Editing a nanobody against amicyanin

The target was amicyanin from Rhodospirillales bacterium TMPK1, possibly a single domain of it: MNVKRRTLLLAGAALVAGAATSKAADDTSGDKQVVVIDNHAYLPPDLEVKVGTVVQWVNQDGDEHDVTENKKAFRSPILDKGEEWKRLFDQPGTVEYYCSLHPHMIGKIRVV

The starting binder was a 119-residue nanobody: QVKLQESGGGLVQPGGSLRLSCASSVPIFSRYGMGWYRQAPGKQRELVAGINTIGDTGYADSVKGRFTISRDDAKNTVFLQMNSLTTEDTAVYYCNAVTIRRGTLLEYWGQGTQVTVSS

Predicted structure:
């Protein structure tokens, strides 16, 4: 919950430092996973995470994108290149989402 | 300016098929991403399928393998072929065209066509 309470309270500077540290922890730190947005795709397009995982979307594409849950439980801001958005997944189940700007772009988070 | 009109809805038995059409009043395929959405009574509108300007497609899991989005550029028409229909597919189906121009989201919706799957 370090990202939820502390970095949210200090979002500015801490988030910049968090981006640097998230690079170091992108694969095995347990409760944090990254989805890259590039070439009109979510990468990986199907991600399995444990309950309590924070998923971070990072837009590396030249186009604007968002992360919209198909039944509208959440919607990110529109993300320009280099921008990122995080969400905690604390309920088990399958979450299907898409880019509202590019409806062929579909992704899935399976929370186990 | 862009007008979208859906057709092809109707009443069908479970296991049946329907083909929806979405005709555009102007040529749109070089500039707009296209999607089919649906809304059942009392529920939020949800994405069913999308197609981009170069023909890439995507499908919601609930319809993957049963529905096919396609387009006919000469007719300015997007199609949704729906096979193996179930009662869960009962909804109003909407066609959508979307692009960004000068930083502004441009989004156009048709009026919808009713699909009812009932035994």
């Amino acid at each position: 919950m370090n990202v939820k309470r502390r970095t949210l309270l200090l979002a500015g500077a801490a988030l910049v430092a968090g981006a640097a540290t998230s690079k170091a922890a992108d694969d095995t730190s347990g409760d944090k996973q990254v989805v890259v947005i590039d070439n009109h795709a979510y990468l990986p397009p199907d991600l399995e995470v444990k309950v309590g995982t924070v998923v971070q979307w990072v837009n590396q594409d030249g186009d604007e994108h968002d992360v919209t849950e198909n039944k509208k439980a959440f919607r990110s801001p529109i993300l320009d290149k280099g921008e990122e958005w995080k969400r905690l997944f604390d309920q088990p189940g399958t979450v299907e989402y898409y880019c509202s700007l590019h409806p062929h772009m579909i992704g899935k988070i399976r929370v186990v | 300016q862009v007008k979208l009109q859906e057709s092809g809805g109707g009443l069908v038995q479970p296991g049946g098929s329907l083909r929806l059409s979405c005709a555009s009043s102007v040529p749109i395929f070089s500039r707009y991403g296209m999607g089919w959405y649906r809304q059942a009574p009392g529920k939020q509108r949800e994405l069913v399928a999308g197609i981009n300007t170069i023909g890439d497609t995507g499908y919601a899991d609930s319809v993957k393998g049963r529905f096919t989005i396609s387009r006919d550029d000469a007719k300015n028409t997007v199609f949704l072929q729906m096979n193996s229909l179930t009662t869960e597919d009962t909804a109003v189906y909407y066609c959508n065209a979307v692009t960004i121009r000068r930083g502004t989201l441009l989004e156009y919706w048709g009026q919808g066509t009713q699909v009812t799957v009932s035994s």

The site comprised the target's strand residues Glu96, Tyr98, Ile106 and Lys108 and its loop residues Glu64, Asn70, Lys71, Lys72, Ile78, Ser100, Leu101, Pro103 and His104. Numbering runs sequentially along each chain, without an antibody scheme. All structures and binding effects here were predicted by computation, not measured.

At the start, the binder's framework residues Tyr37 and Leu47 rested against the target's Tyr98, and its Asp61 formed a salt bridge with Lys108. The binder's CDR2 met the target's His104, while CDR3 covered Leu101. Each trial edited the parent sequence, meaning the best design up to that point, and was compared with it.

1. Thr57Ala left computed binding about level. This CDR2 residue only grazed the target's His104, as threonine or as alanine, so its hydroxyl appeared to contribute little. The parent sequence was kept.

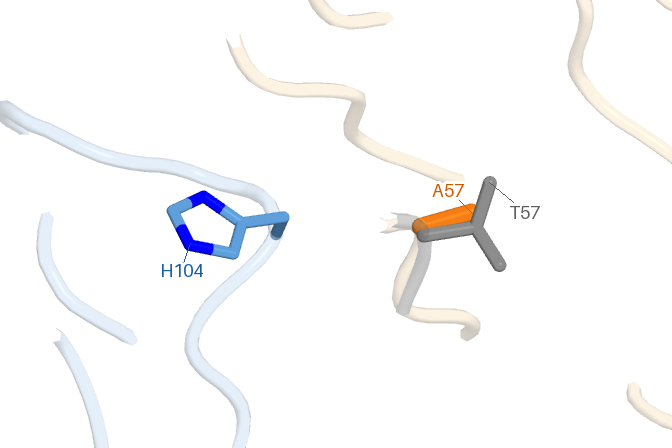
Thr57Ala beside the target's His104, with the old side chain gray, the new one orange and target residues blue. Throughout, dashed lines are the polar contacts of just the one model drawn; the text goes by what most predictions agree on, which may be fewer bonds.

2. Gly58Ala with Val98Leu made a far poorer predicted binder and was dropped. In the parent sequence, Gly58 of CDR2 brushed the target's His104 and Ile106, while Val98 of CDR3 sat against Leu101 and Pro103. The variant could not be placed reliably on the target. Both edits added bulk, and either might have crowded the interface.

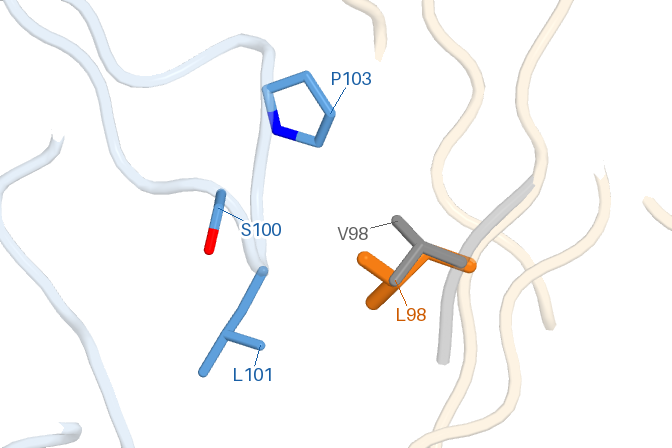
Val98Leu, overlaid on the earlier pose, with the target's Ser100, Leu101 and Pro103.

3. Gly58Ala and Asn96Arg together came out far behind in the prediction and were discarded. Asn96 of CDR3 had lightly touched the target's Pro103, and no dependable pose emerged after the edits. A long, charged arginine might suit that nonpolar ring poorly, though Gly58Ala, shared with the previous trial, was also a suspect.

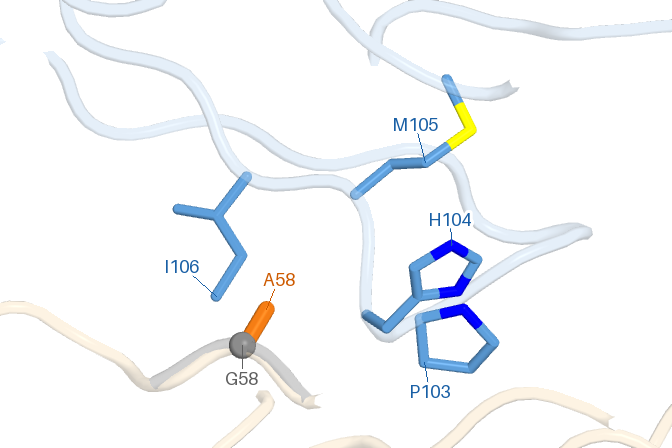
Gly58Ala, overlaid on the earlier pose, with the target's Pro103, His104, Met105 and Ile106.

4. With Asn52Ser, Gly58Pro and Val98Ile, computed binding fell sharply, so the parent sequence stayed. Asn52 of CDR2 had hydrogen-bonded to the target's His104 and lain against it, and the variant's placement was uncertain. Serine might have been too short, proline too rigid, or isoleucine too large beside the target's Leu101 and Pro103. The trial could not separate these possibilities.

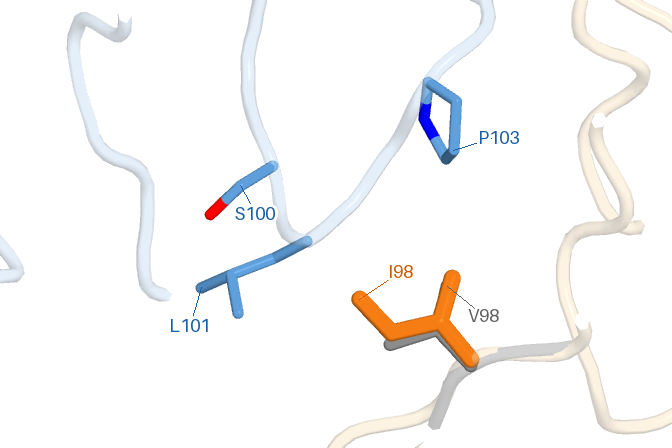
Val98Ile, overlaid on the earlier pose, with the target's Ser100, Leu101 and Pro103.

5. The combination of Gly58Leu, Tyr59Phe and Asn96His was much less likely to bind, by the model, and was set aside. Tyr59 of CDR2 had only skimmed the target's Glu96 and Ile106, so all the edited residues had been light contacts. Yet the variant had no convincing pose. Losing Gly58 was again a plausible cause, since a glycine can matter for the room it leaves.

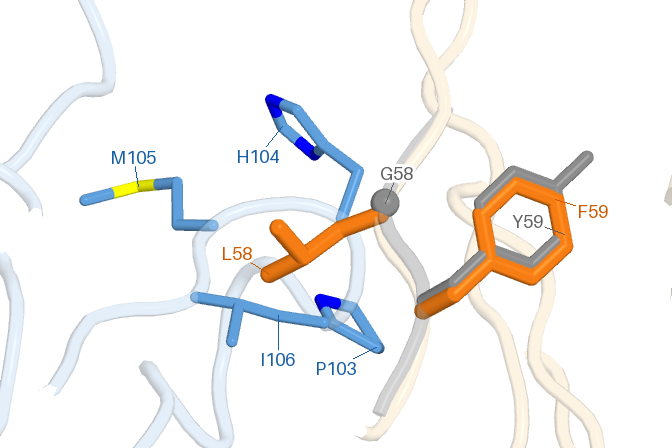
Gly58Leu and Tyr59Phe, overlaid on the earlier pose, with the target's Pro103, His104, Met105 and Ile106.

6. Tyr32His with Glu107Asp gave a better predicted binder, which became the parent sequence. Neither position 32 in CDR1 nor position 107 in CDR3 touched the target consistently, before or after. The contacts did not explain the gain, and neither edit could be credited alone.

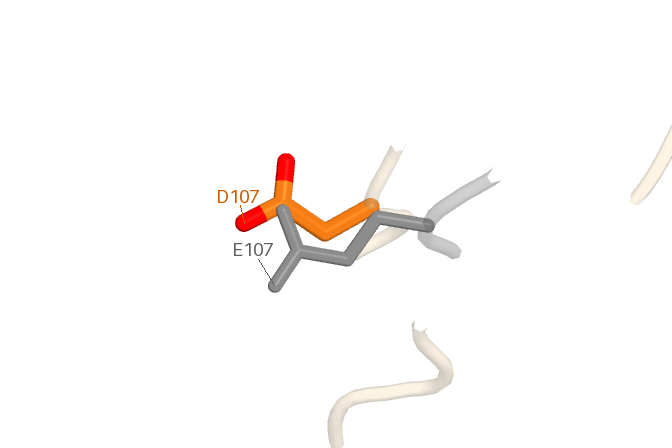
Glu107Asp, with no target residue near enough to be drawn.

7. Gly58Leu plus Thr99Asp was expected to hurt greatly and was not kept. Thr99 of CDR3 had made no lasting contact with the target, and the variant lacked a trustworthy pose. Alanine, proline and leucine at position 58 had now all accompanied large predicted losses. This suggested a need for glycine's small size or backbone freedom, although the position was never edited alone.

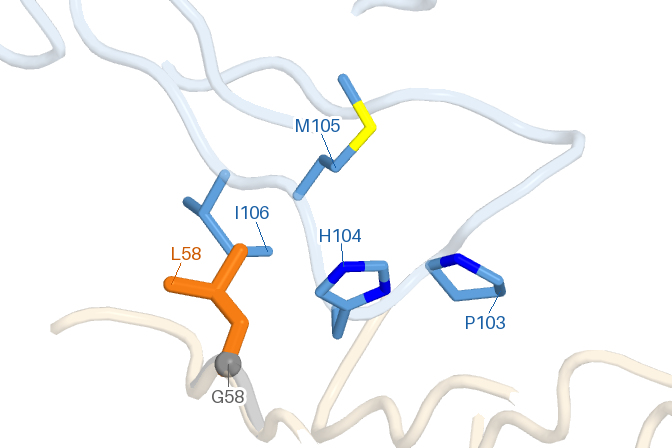
Gly58Leu, overlaid on the earlier pose, with the target's Pro103, His104, Met105 and Ile106.

8. Computed binding went up with Gly33Ala, Met34Val and Thr57Ala, and all three were carried forward. In CDR1, Gly33 had brushed the target's Leu101 and Pro103, whereas Ala33 settled against Pro103. Position 34 still only grazed Pro103, as position 57 did His104. A methyl group against the proline ring was a plausible source of the gain, and Thr57Ala alone had been neutral, but neither CDR1 edit was isolated.

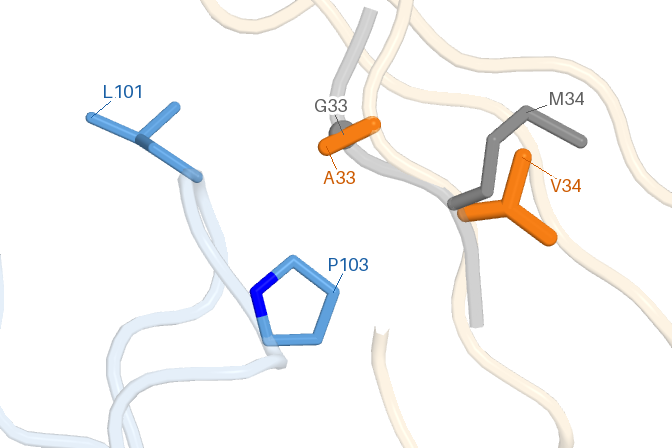
Gly33Ala and Met34Val with the target's Leu101 and Pro103.

9. A variant carrying Ile28Leu, Asn52Asp and Thr104Arg fell far behind in the prediction and was dropped. The binder's Ile28 in CDR1 and Thr104 in CDR3 had no steady partners on the target, while Asn52 had hydrogen-bonded to the target's His104. No reliable pose remained. The contacts pointed toward position 52 without proving it responsible.

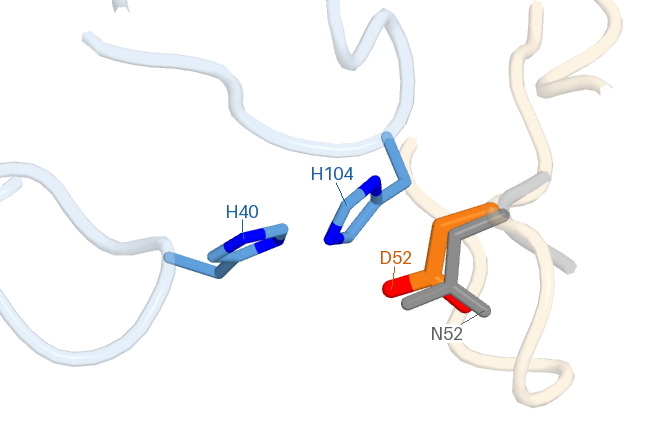
Asn52Asp, overlaid on the earlier pose, with the target's His40 and His104.

10. Ile100Val made little difference to predicted binding, and the parent sequence stood. Ile100 of CDR3 had reached the target's Glu64, Ile78 and Leu101, but the shorter valine kept only Leu101. Meanwhile, the binder's Gly103 gained a backbone hydrogen bond to Glu64, which may have offset the lost packing.

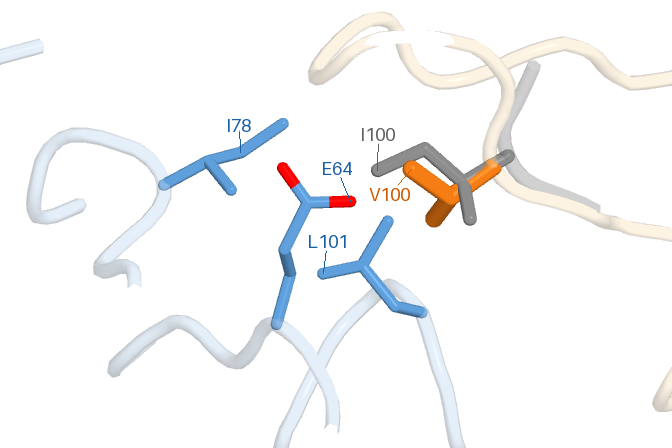
Ile100Val with the target's Glu64, Ile78 and Leu101.

11. Asn52Asp on its own produced a much poorer predicted binder and was discarded. Where asparagine had held the target's His104, the aspartate variant gave no dependable pose. The two side chains are similar in shape, but aspartate adds a negative charge and lacks the amide's hydrogen-bond donor. This spot therefore seemed to prefer the neutral amide.

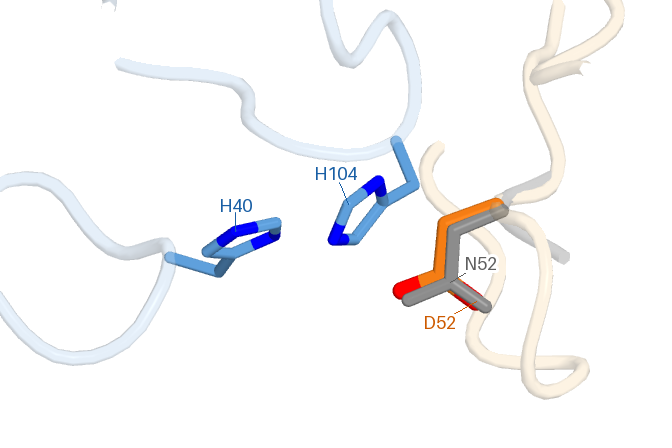
Asn52Asp alone, overlaid on the earlier pose, with the target's His40 and His104.

12. Leu105Val came out ahead in the prediction and joined the parent sequence. Leu105 of CDR3 had lain against the target's Ser100 and Leu101, while valine touched just Leu101. The gain thus came with less contact at this position. A compact, beta-branched side chain may have fitted more easily or steadied the loop, though the contacts did not establish why.

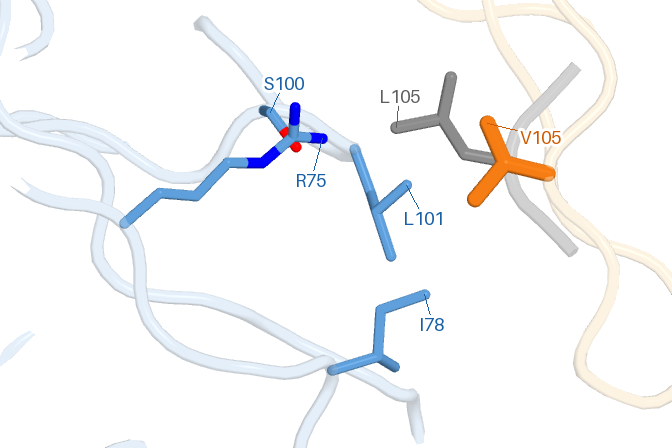
Leu105Val with the target's Arg75, Ile78, Ser100 and Leu101.

13. Asn52Asp, applied to the updated parent sequence, again sent computed binding far down and was left out. Asparagine's hydrogen bond and packing with the target's His104 once more gave way to an uncertain placement. The change in CDR3 had not made aspartate acceptable in CDR2.

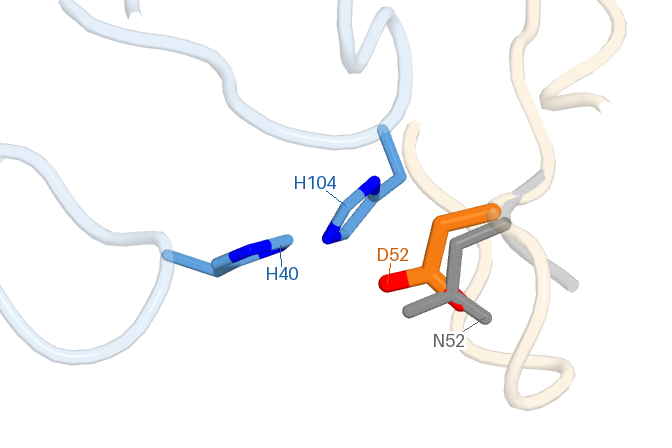
Asn52Asp, overlaid on the earlier design's pose, near the target's His40 and His104.

14. Asn52Asp, Asp56Glu and Ile100Val together were far less likely to bind, by the model, and none was kept. This time a pose was available, in which Asp52 still hydrogen-bonded to the target's His104 and packed against it. Position 56 in CDR2 still grazed His104, position 100 traded the target's Glu64 and Ile78 for Leu101, and the binder's Arg45 lost its backbone hydrogen bond to Lys72. Aspartate's penalty was therefore not simply a missing bond to His104. The cost of partly burying a charge was one possible explanation.

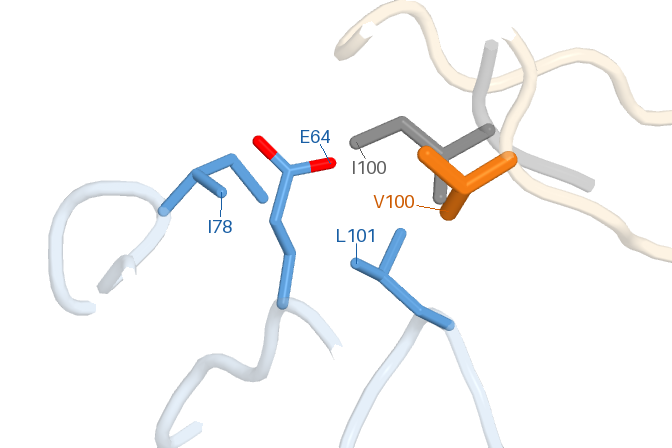
Ile100Val with the target's Glu64, Ile78 and Leu101.

15. Pairing Asn52Asp with Asp56Glu was expected to hurt badly, and the parent sequence remained. Both CDR2 positions had bordered the target's His104, Asn52 closely and Asp56 loosely, and the variant had no credible pose. Lengthening the acid at position 56 did not compensate for aspartate at 52.

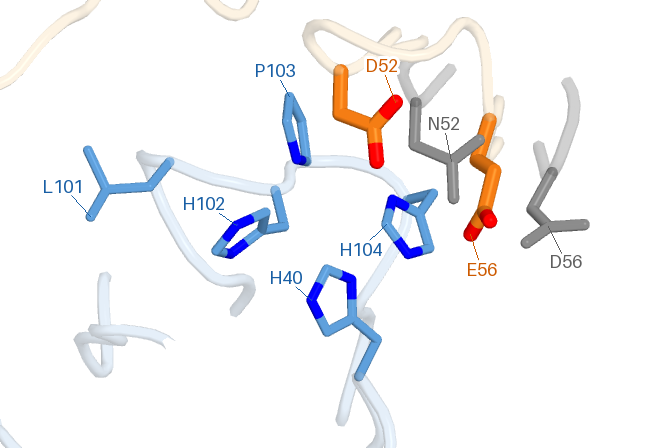
Asn52Asp and Asp56Glu with the target's His40, Leu101, His102, Pro103 and His104.

16. Asp56Glu alone came out about even in the prediction and was not adopted. Either acid made only glancing contact with the target's His104, so the extra methylene seemed to matter little. This supported Asn52Asp as the main cause of the preceding two losses.

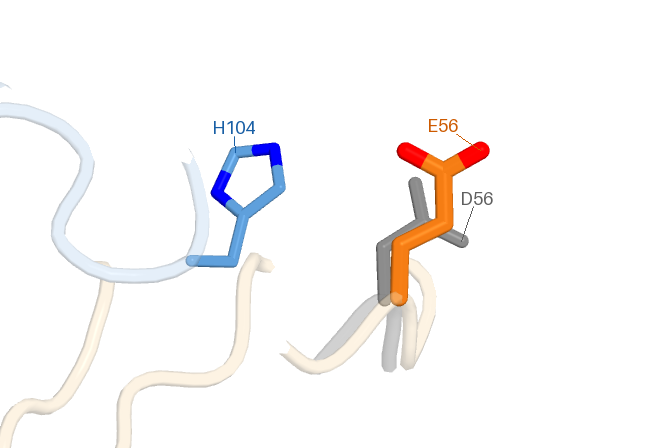
Asp56Glu beside the target's His104.

17. Ala57Thr with Ile100Val left computed binding essentially unchanged, so the parent sequence was retained. The restored threonine just brushed the target's His104, as alanine had, while the binder's Asp56 now packed against that histidine. Val100 again exchanged the target's Glu64 and Ile78 for Leu101. As in the earlier single edits, both positions appeared tolerant of these small changes.

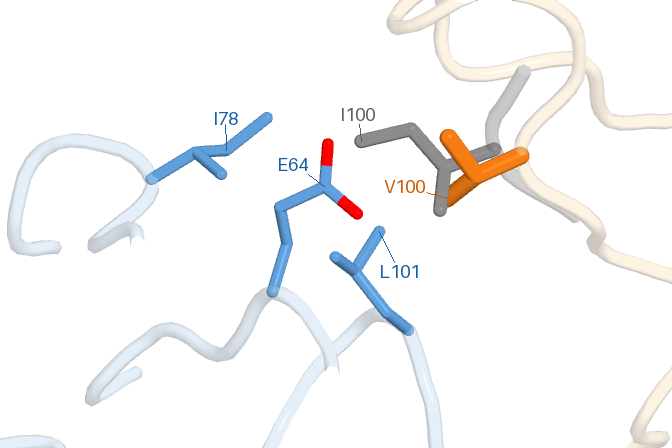
Ile100Val with the target's Glu64, Ile78 and Leu101.

The best design came from trial 12 and carried Tyr32His, Gly33Ala, Met34Val, Thr57Ala, Leu105Val and Glu107Asp. It was a far better predicted binder than the start, with a confidently modelled interface: QVKLQESGGGLVQPGGSLRLSCASSVPIFSRHAVGWYRQAPGKQRELVAGINTIGDAGYADSVKGRFTISRDDAKNTVFLQMNSLTTEDTAVYYCNAVTIRRGTVLDYWGQGTQVTVSS

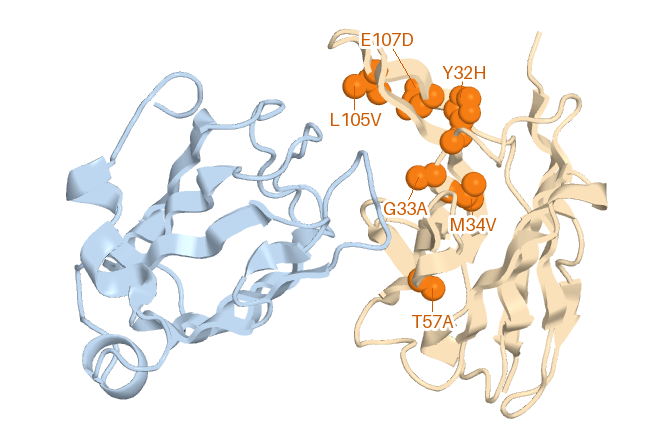
The whole final complex, with the target pale blue, the binder pale orange and side chains that differ from the start as orange spheres.

Against this target, the predictions favored keeping the framework contacts, although these were never edited. The binder's Tyr37 and Leu47 supplied aromatic and aliphatic surface for the target's Tyr98, with Leu47 also covering Pro103 and making a backbone hydrogen bond to Asn70. The binder's Arg45 made a backbone hydrogen bond to Lys72, and its Glu46 lay against Lys71. Its acidic Asp61 paired with the target's Lys108 and made a backbone hydrogen bond to Glu96, despite their like charges.

In the binder's loops, the predictions favored neutral asparagine at 52 for the target's His104 and compact hydrophobic side chains elsewhere: valine at 98 and 105 against Leu101, isoleucine or valine at 100 and, less certainly, alanine at 33 against Pro103. Positions 56 and 57 tolerated the modest swaps tried. The clearest thing to avoid was aspartate at 52, followed by any replacement of Gly58, for which the evidence came only from combined edits.